The starting design is a 118-residue nanobody, modelled against a heavy metal transport/detoxification protein from Alphaproteobacteria, where it lies across two helices and their neighbouring loops.

Target sequence: MQFHIDTMTCFGCARSVTKAIQSVDPAAVVKADPENRKIEVETSAGRADIESVLADAGYPASREAA

Starting design: EVQLVESGGGLVQAGGSLRLSCAASGSISSSPVNRWYRQAPGKQRELVASIFRSGSTQYVDSVKGRFTISRDNAENTLYLQMNSLKPEDTAVYYCWDVQVKGGIREYWGQGTQVTVSS

Predicted starting complex, target first:
Amino acid sequence: MQFHIDTMTCFGCARSVTKAIQSVDPAAVVKADPENRKIEVETSAGRADIESVLADAGYPASREAA
Amino acid sequence: EVQLVESGGGLVQAGGSLRLSCAASGSISSSPVNRWYRQAPGKQRELVASIFRSGSTQYVDSVKGRFTISRDNAENTLYLQMNSLKPEDTAVYYCWDVQVKGGIREYWGQGTQVTVSS
């Protein structure tokens, strides 16, 4: 699943995002692209629970245009 | 800071049931996920069940259909209903909490012993 994160502007931010996701699912695989403010996540956790932990960490996912 | 206290463990015969409780000193509704772990003698601590803020649950395969994790946010209490208990379920059961706002912090209870006799 993919997320757009406006506040993830550097690799330090990407590490924080990765740690937050892995606190919910330690087996999650996160590919971060801070230049495009995007992440790709492979996880068994639901999208809503990933969005929730990202918001807790201070990196809320933005809604993508339909 | 969150303090966690487990209760409800004990000795039960195979096929029996127990309900574990975990009382929290802080709001567990602020946690993105709560878990139960267990550790059998001579083994590593293993994940048993997770409950997410959304209310979705996940279980290790060995307990699926037998154990149910639940959470009462008003009482700040996490539960594990254990049915159809087997001797291999014998372990110390720990509840676990994580807080993420302001940095990731994990909290563990002291554990409650569950013993299942054949």
């Amino acid at each position: 699943m993919q997320f757009h994160i406006d506040t993830m502007t550097c690799f330090g931010c990407a590490r924080s995002v990765t740690k937050a996701i892995q606190s919910v699912d330690p087996a999650a695989v996160v590919k971060a692209d801070p230049e495009n403010r995007k992440i790709e996540v492979e996880t068994s956790a639901g999208r809503a629970d990933i969005e929730s932990v990202l918001a807790d960490a201070g990196y809320p996912a933005s809604r993508e245009a339909a | 800071e969150v303090q966690l206290v487990e209760s409800g463990g004990g000795l039960v015969q195979a096929g029996g049931s127990l309900r574990l409780s975990c009382a929290a000193s802080g709001s567990i509704s602020s946690s993105p996920v709560n878990r139960w772990y267990r550790q059998a003698p001579g083994k590593q601590r293993e994940l048993v069940a997770s409950i997410f803020r959304s209310g979705s649950t996940q279980y290790v395969d060995s307990v699926k259909g037998r154990f149910t994790i639940s959470r009462d946010n008003a009482e700040n209490t996490l539960y594990l209903q254990m049915n159809s208990l087997k001797p291999e379920d014998t372990a110390v059961y720990y509840c676990w909490d994580v807080q993420v706002k302001g940095g990731i912090r994990e909290y563990w209870g002291q554990g409650t012993q569950v013993t299942v006799s054949s």

Residues are numbered sequentially along each chain, not by an antibody scheme. The binder's Pro32 and Val33 in CDR1 and Phe52 in CDR2 gather around target Val24. Nearby, binder Arg53, Ser54 and Gln58 make polar contacts with target Asp56, Asp49 and Ser44, respectively, while CDR3 rests against the helices. All structures and outcomes here are computed predictions, judged at the interface, rather than measurements.

The first trial is Arg53Lys, and this variant is predicted to bind worse. The binder's arginine forms a salt bridge with target Asp56, and also leans on target Ser52 and hydrogen-bonds to it. Lysine keeps only the salt bridge, and a new contact between binder Ile104 and target Ala20 does not compensate. Arginine's broad, hydrogen-bonding tip seems to offer more than charge alone.

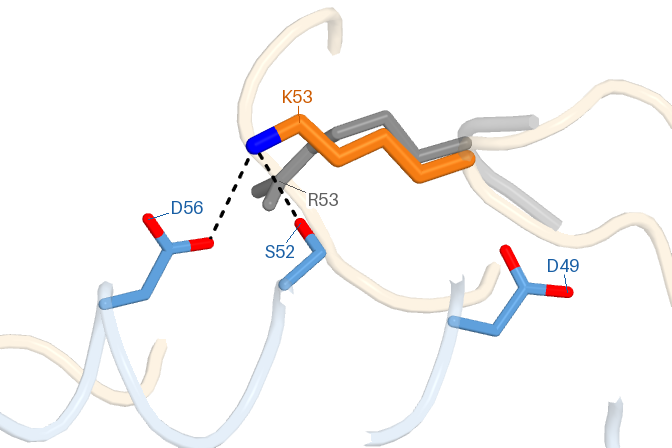
Arg53Lys near target Asp49, Ser52 and Asp56, with the old side chain gray, the new one orange and target residues blue. Throughout, dashed lines are the polar contacts of just the one model drawn; some don't hold up in repeat predictions, and the text doesn't count them.

For Pro32Lys, the computed effect on binding is strongly unfavorable. The binder's proline nestles against target Val24 and Val53, whereas the lysine variant cannot be placed reliably. A long, charged side chain is probably a poor fit beside these valines.

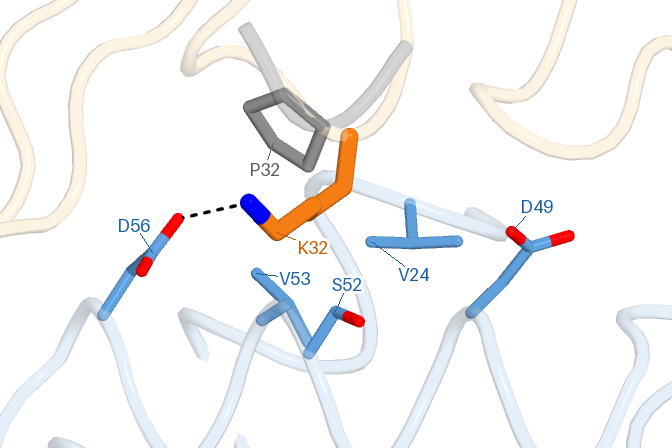
Pro32Lys beside target Val24, Val53 and Asp56.

Next come Arg53Ser and Trp96Tyr together, and predicted binding goes down. Binder Arg53 engages target Ser52 and Asp56, while Trp96 only grazes target Ser23. The variant's position is uncertain. Serine's inability to form a salt bridge is a plausible cause, though the mutations are not tested separately.

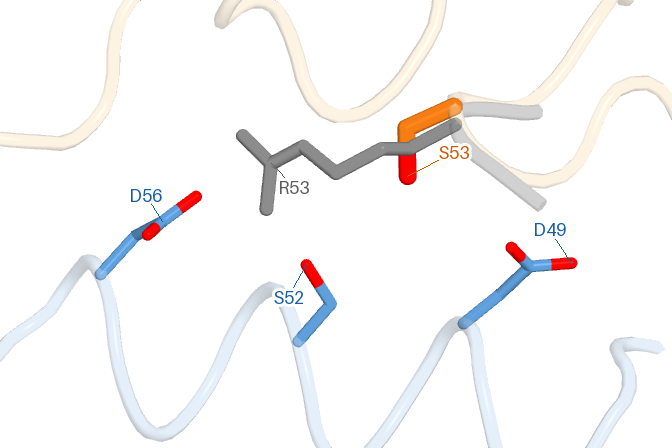
Arg53Ser with target Asp49, Ser52 and Asp56.

Should Val33Ser and Arg35Tyr be made, recognition of the target is expected to deteriorate sharply. Binder Val33 touches target Val24, and binder Arg35 hydrogen-bonds to the backbone of target Ser23 and Val24 while resting on Pro26. With both replaced, no dependable binding arrangement emerges. Either loss could be responsible.

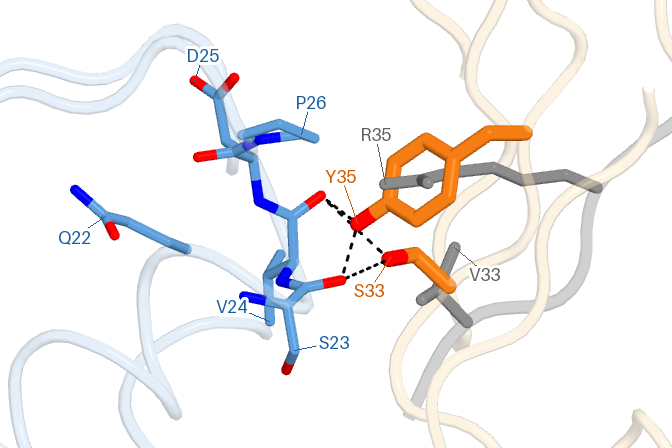
Val33Ser and Arg35Tyr along the target stretch from Gln22 to Pro26.

With Val33Leu introduced, predicted affinity holds about steady. Leucine meets target Val24 as valine does, although binder Arg35 slips off target Pro26. The position appears to tolerate a larger hydrophobic residue, but the mutation is not kept.

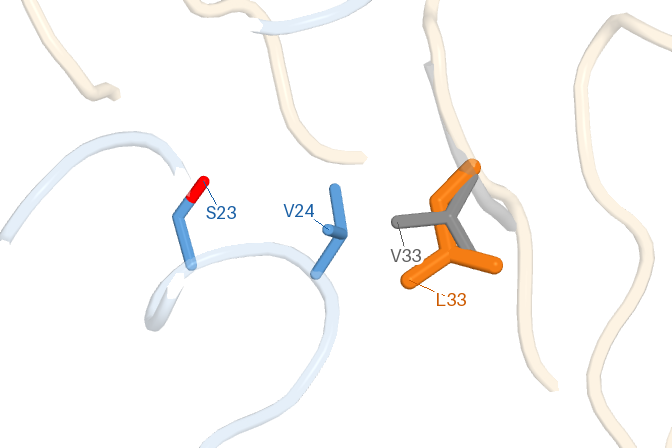
Val33Leu next to target Ser23 and Val24.

The computed verdict on Phe52Ser is that it destabilizes binding. The binder's ring covers target Val24, Ala45 and Asp49, while serine reaches only Asp49, adding a hydrogen bond there. That bond apparently cannot repay the lost nonpolar contact.

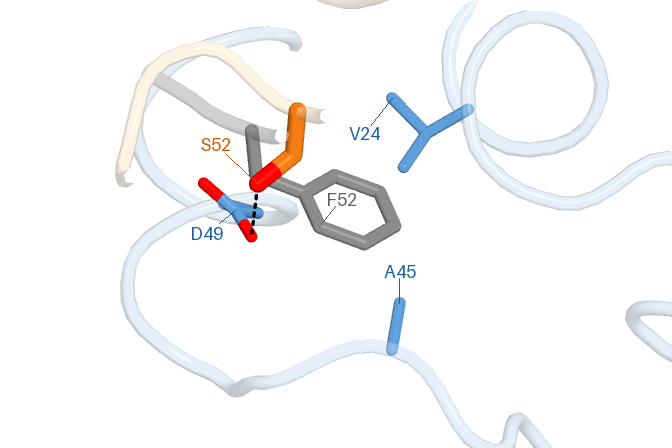
Phe52Ser with target Val24, Ala45 and Asp49.

The variant combining Ser30Ala and Pro32Thr is predicted to bind worse. Binder position 30 hardly reaches target Asp56 in either form. Threonine keeps proline's contacts with target Val24 and Val53 and adds a hydrogen bond to Asp56, so the local contacts do not explain the decline. The cost may lie elsewhere: binder Arg35 leaves target Pro26, and binder Arg53 loses its hydrogen bond to target Ser52.

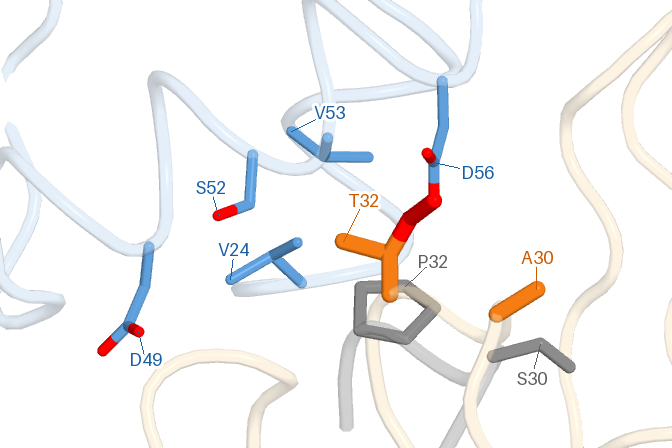
Ser30Ala and Pro32Thr with target Val24, Val53 and Asp56.

When Phe52Ile is evaluated, the prediction for binding is strongly unfavorable. The ring's contacts with target Val24, Ala45 and Asp49 give way to a complex too uncertain to interpret. Isoleucine is hydrophobic too, which suggests that the site needs a flat aromatic shape as well as a greasy surface.

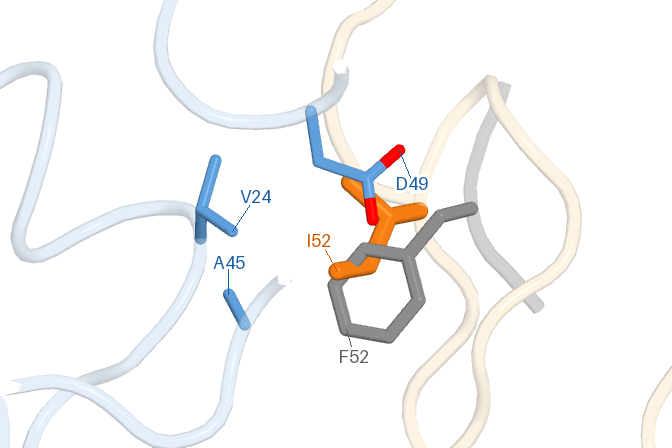
Phe52Ile beside target Val24, Ala45 and Asp49.

Pair Pro32Lys with Phe52Arg, and predicted binding goes far down. Both original residues touch target Val24, and their charged replacements leave the binder without a well-defined position. Pro32Lys is already very costly alone, so the arginine's share is unknown.

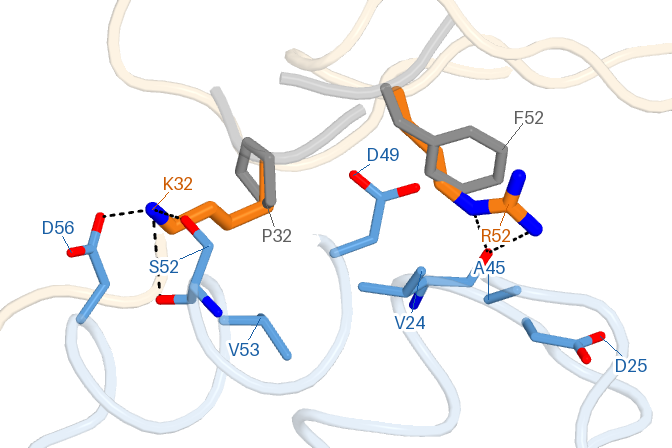
Pro32Lys and Phe52Arg around target Val24, Ala45, Asp49 and Val53.

If Pro32Asn and Lys101Arg are made, recognition of the target is expected to improve. Asparagine trades proline's contacts with target Val24 and Val53 for a hydrogen bond to Asp56, and arginine lies against that same aspartate, as lysine does. Binder Arg35 loses target Pro26, and binder Arg53 its hydrogen bond to target Ser52. An amide donor suits an acidic partner, but the threonine variant makes a similar bond and fares worse, so that bond is not the whole explanation. Both mutations are kept, replacing the starting design as the best design so far.

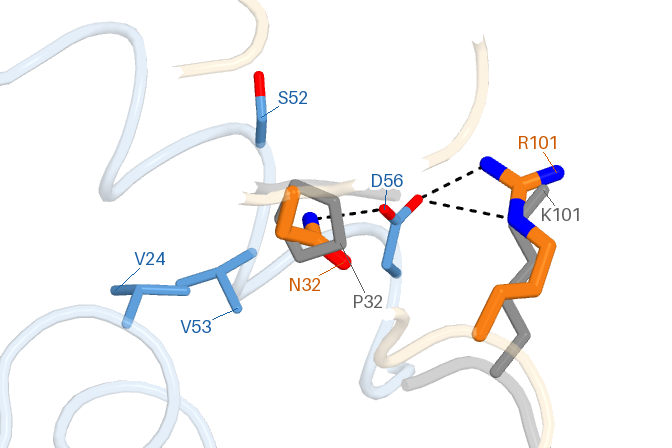
Pro32Asn and Lys101Arg with target Val24, Val53 and Asp56.

With Val98Leu added, predicted affinity rises. The binder's valine only brushes target Ser23 and Val24, whereas leucine settles against both. Its extra reach probably fills a gap at the interface. Leu98 joins the best design so far.

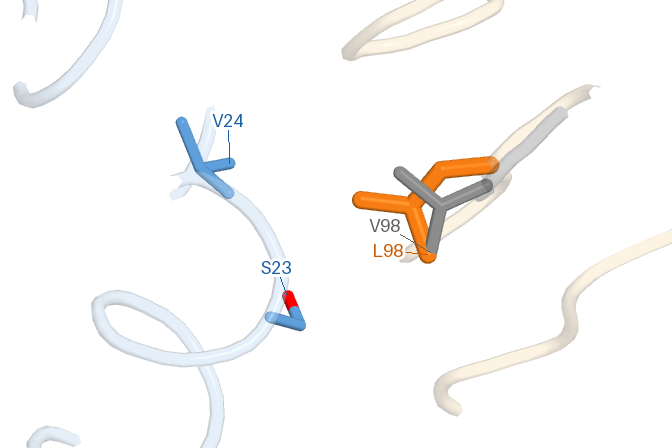
Val98Leu beside target Ser23 and Val24.

For Phe52Gly with Leu98Tyr, the computed verdict is a large destabilization of binding. Both original side chains press on target Val24, and the variant has no trustworthy placement. Glycine removes the ring entirely and tyrosine may crowd the space leucine fills, but their effects cannot be separated.

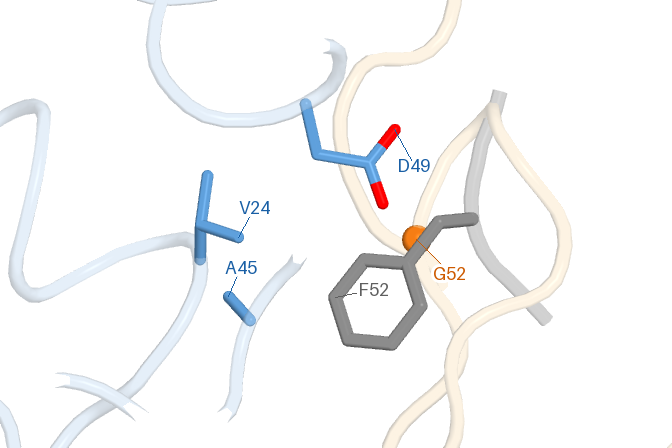
Phe52Gly with target Val24, Ala45 and Asp49.

The Asn32Pro variant is predicted to bind worse than the best design so far. Proline regains target Val24 and Val53, and binder Arg53 recovers its hydrogen bond to target Ser52. However, target Asp56 loses both the asparagine's hydrogen bond and its close contact with binder Arg101, and a hydrogen bond from binder Ser56 to target Asp49 disappears. This reversal isolates position 32: asparagine is preferred in this background, perhaps partly for how its neighbours sit, and it stays.

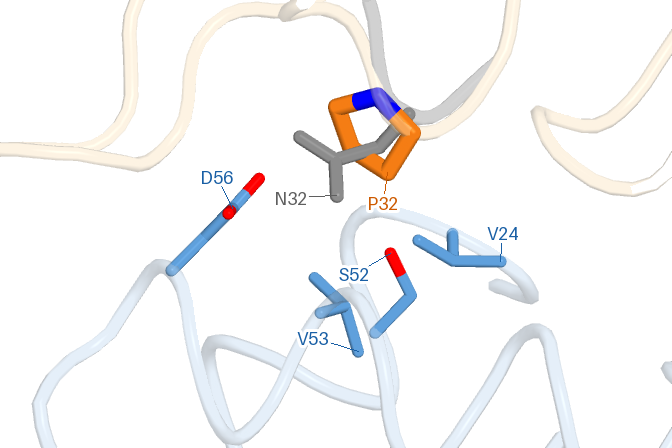
Asn32Pro near target Val24, Val53 and Asp56.

On Phe52Tyr, the computed call for binding is roughly neutral. Tyrosine keeps target Ala45 and Asp49 but loses Val24. Target Val53 exchanges binder Val100 for Asn32, while binder Arg53 draws away from target Ser52 and binder Ser56 loses its bond to target Asp49. Retaining an aromatic ring seems enough to absorb this reshuffling. Phenylalanine stays.

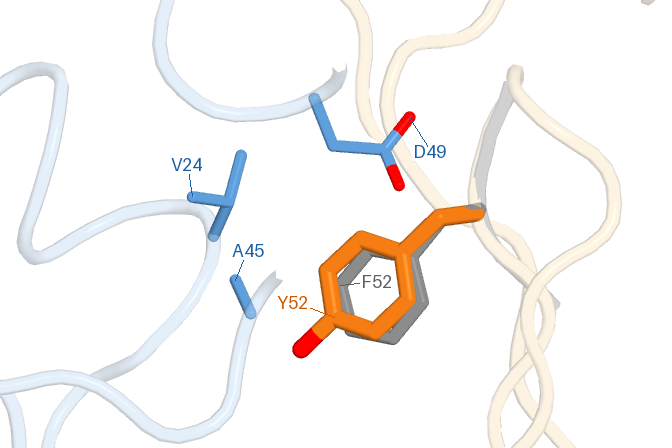
Phe52Tyr beside target Val24, Ala45 and Asp49.

Val33Ile and Ser56Lys come together, and predicted binding goes up. Isoleucine maintains the contact with target Val24, while binder position 56 switches its hydrogen bond from target Asp49 to the backbone of target Ser44. Again, binder Asn32 replaces Val100 against target Val53, and binder Arg53 leaves target Ser52. Either isoleucine's added bulk or lysine's longer reach could be helping, and both enter the best design so far.

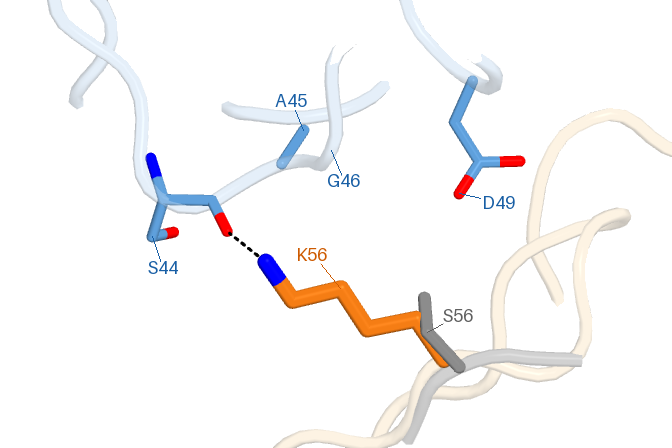
Ser56Lys with target Ser44, Ala45, Gly46 and Asp49.

Should Phe52Met and Val100Leu be made, recognition is predicted to deteriorate greatly. Beforehand, binder Phe52 covers its patch around target Ala45, and binder Val100 touches target Asp56 and Ala57. Afterwards, no contacts can be assigned reliably. Flexible methionine may be a poor substitute for a ring, though leucine could contribute.

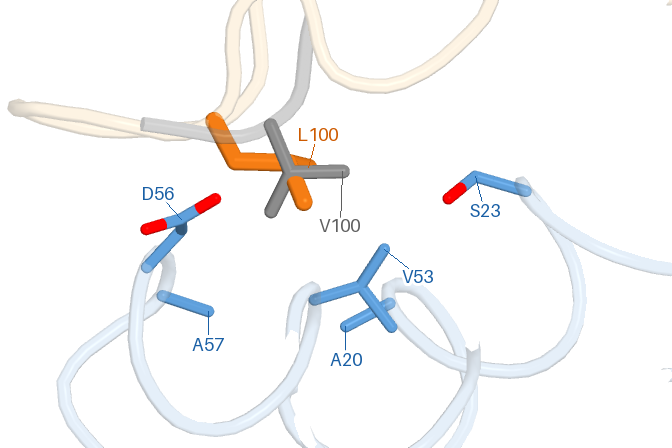
Val100Leu among target Ala20, Ser23, Val53, Asp56 and Ala57.

With Asn32Gln and Arg35Ser introduced, modelled affinity falls steeply. Binder Asn32 touches target Val53 and hydrogen-bonds to Asp56, while binder Arg35 bonds to the backbone of target Val24. How the variant sits is unclear. Glutamine may be too long, serine too short, or both.

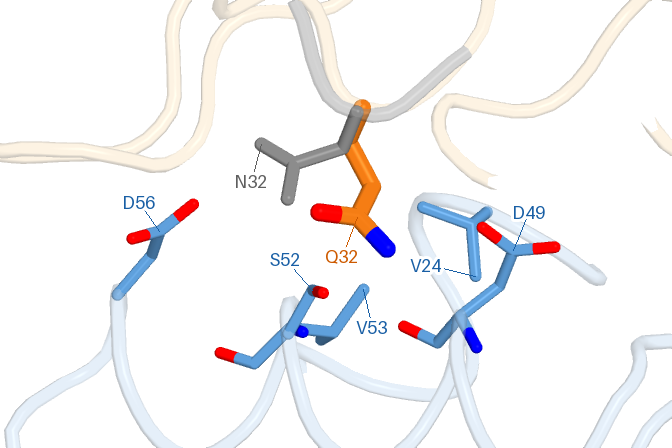
Asn32Gln, laid onto the earlier design's pose, near target Val24, Val53 and Asp56.

Ile33Leu with Phe52Lys is computed to be strongly destabilizing for binding. Both original residues contact target Val24, and the variant finds no convincing fit. Leucine at binder position 33 is tolerated in the starting design, so suspicion falls mainly on exchanging the ring for a charged chain.

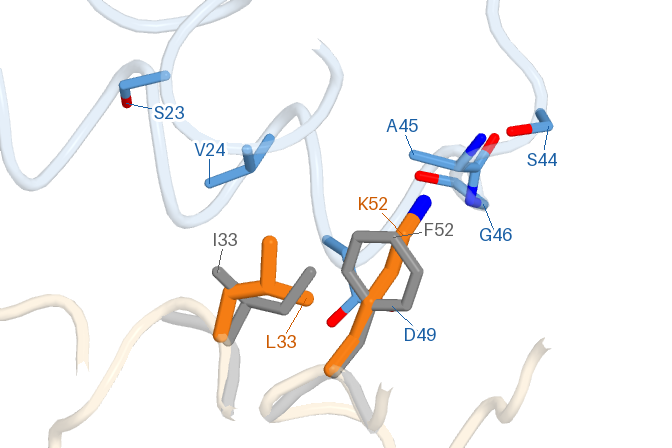
Ile33Leu and Phe52Lys, laid onto the earlier design's pose, with target Ser23, Val24, Ala45 and Asp49.

The variant carrying Ile33Val and Ile104Gln is predicted to bind worse. Valine still touches target Val24, and glutamine keeps isoleucine's contacts with target Lys19 and Ser23. Target Val53 passes from binder Asn32 back to Val100. These contacts explain little, although both mutations reduce hydrophobic surface, which may matter. Neither is kept.

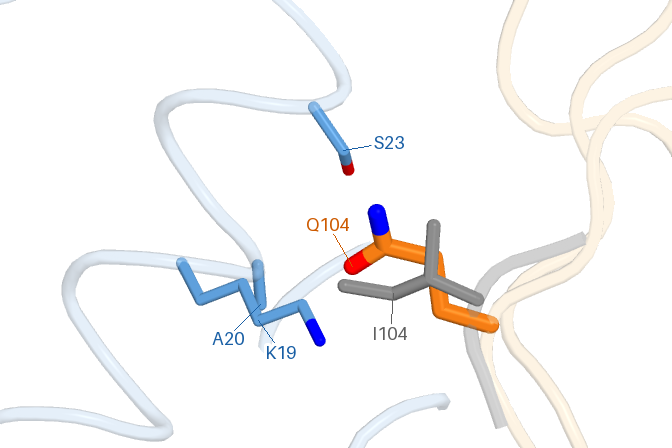
Ile104Gln beside target Lys19, Ala20 and Ser23.

The best design overall carries Pro32Asn, Val33Ile, Ser56Lys, Val98Leu and Lys101Arg. It is predicted to bind far better than the starting design, with moderate confidence in the modelled interface.

Final design: EVQLVESGGGLVQAGGSLRLSCAASGSISSSNINRWYRQAPGKQRELVASIFRSGKTQYVDSVKGRFTISRDNAENTLYLQMNSLKPEDTAVYYCWDLQVRGGIREYWGQGTQVTVSS

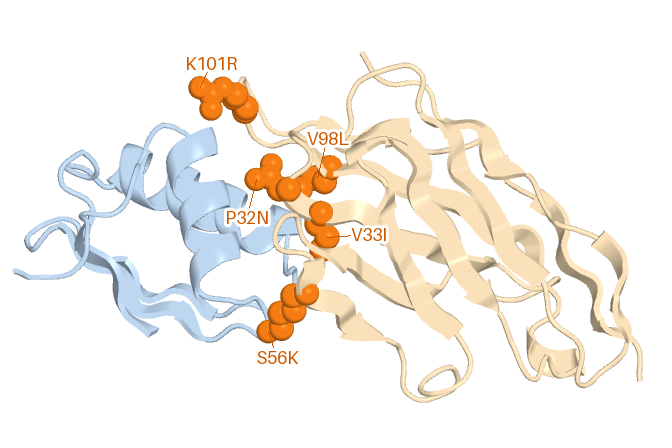
The final complex, with the target pale blue, the binder pale orange and side chains that differ from the start as orange spheres.

Against this target, the predictions favor a hydrophobic cluster around its Val24. That means an aromatic ring at binder position 52, either phenylalanine or tyrosine, an aliphatic residue at 33, and leucine rather than valine at 98. Binder Val100 and Ile104 extend the contact along the helices, though neither is tested alone.

Around that cluster, the predictions favor polar partners. Target Asp56 is met by binder Asn32, Arg53 and Arg101, with single mutations supporting the first two. Binder Ser54 hydrogen-bonds to target Asp49, binder Lys56 and Gln58 to target Ser44, and binder Arg35 to the backbone of target Val24. The clearest things to avoid in the binder are losing the ring at 52, placing lysine at 32 and giving up arginine at 53. Replacing Arg35 also looks risky, although that evidence comes only from paired mutations.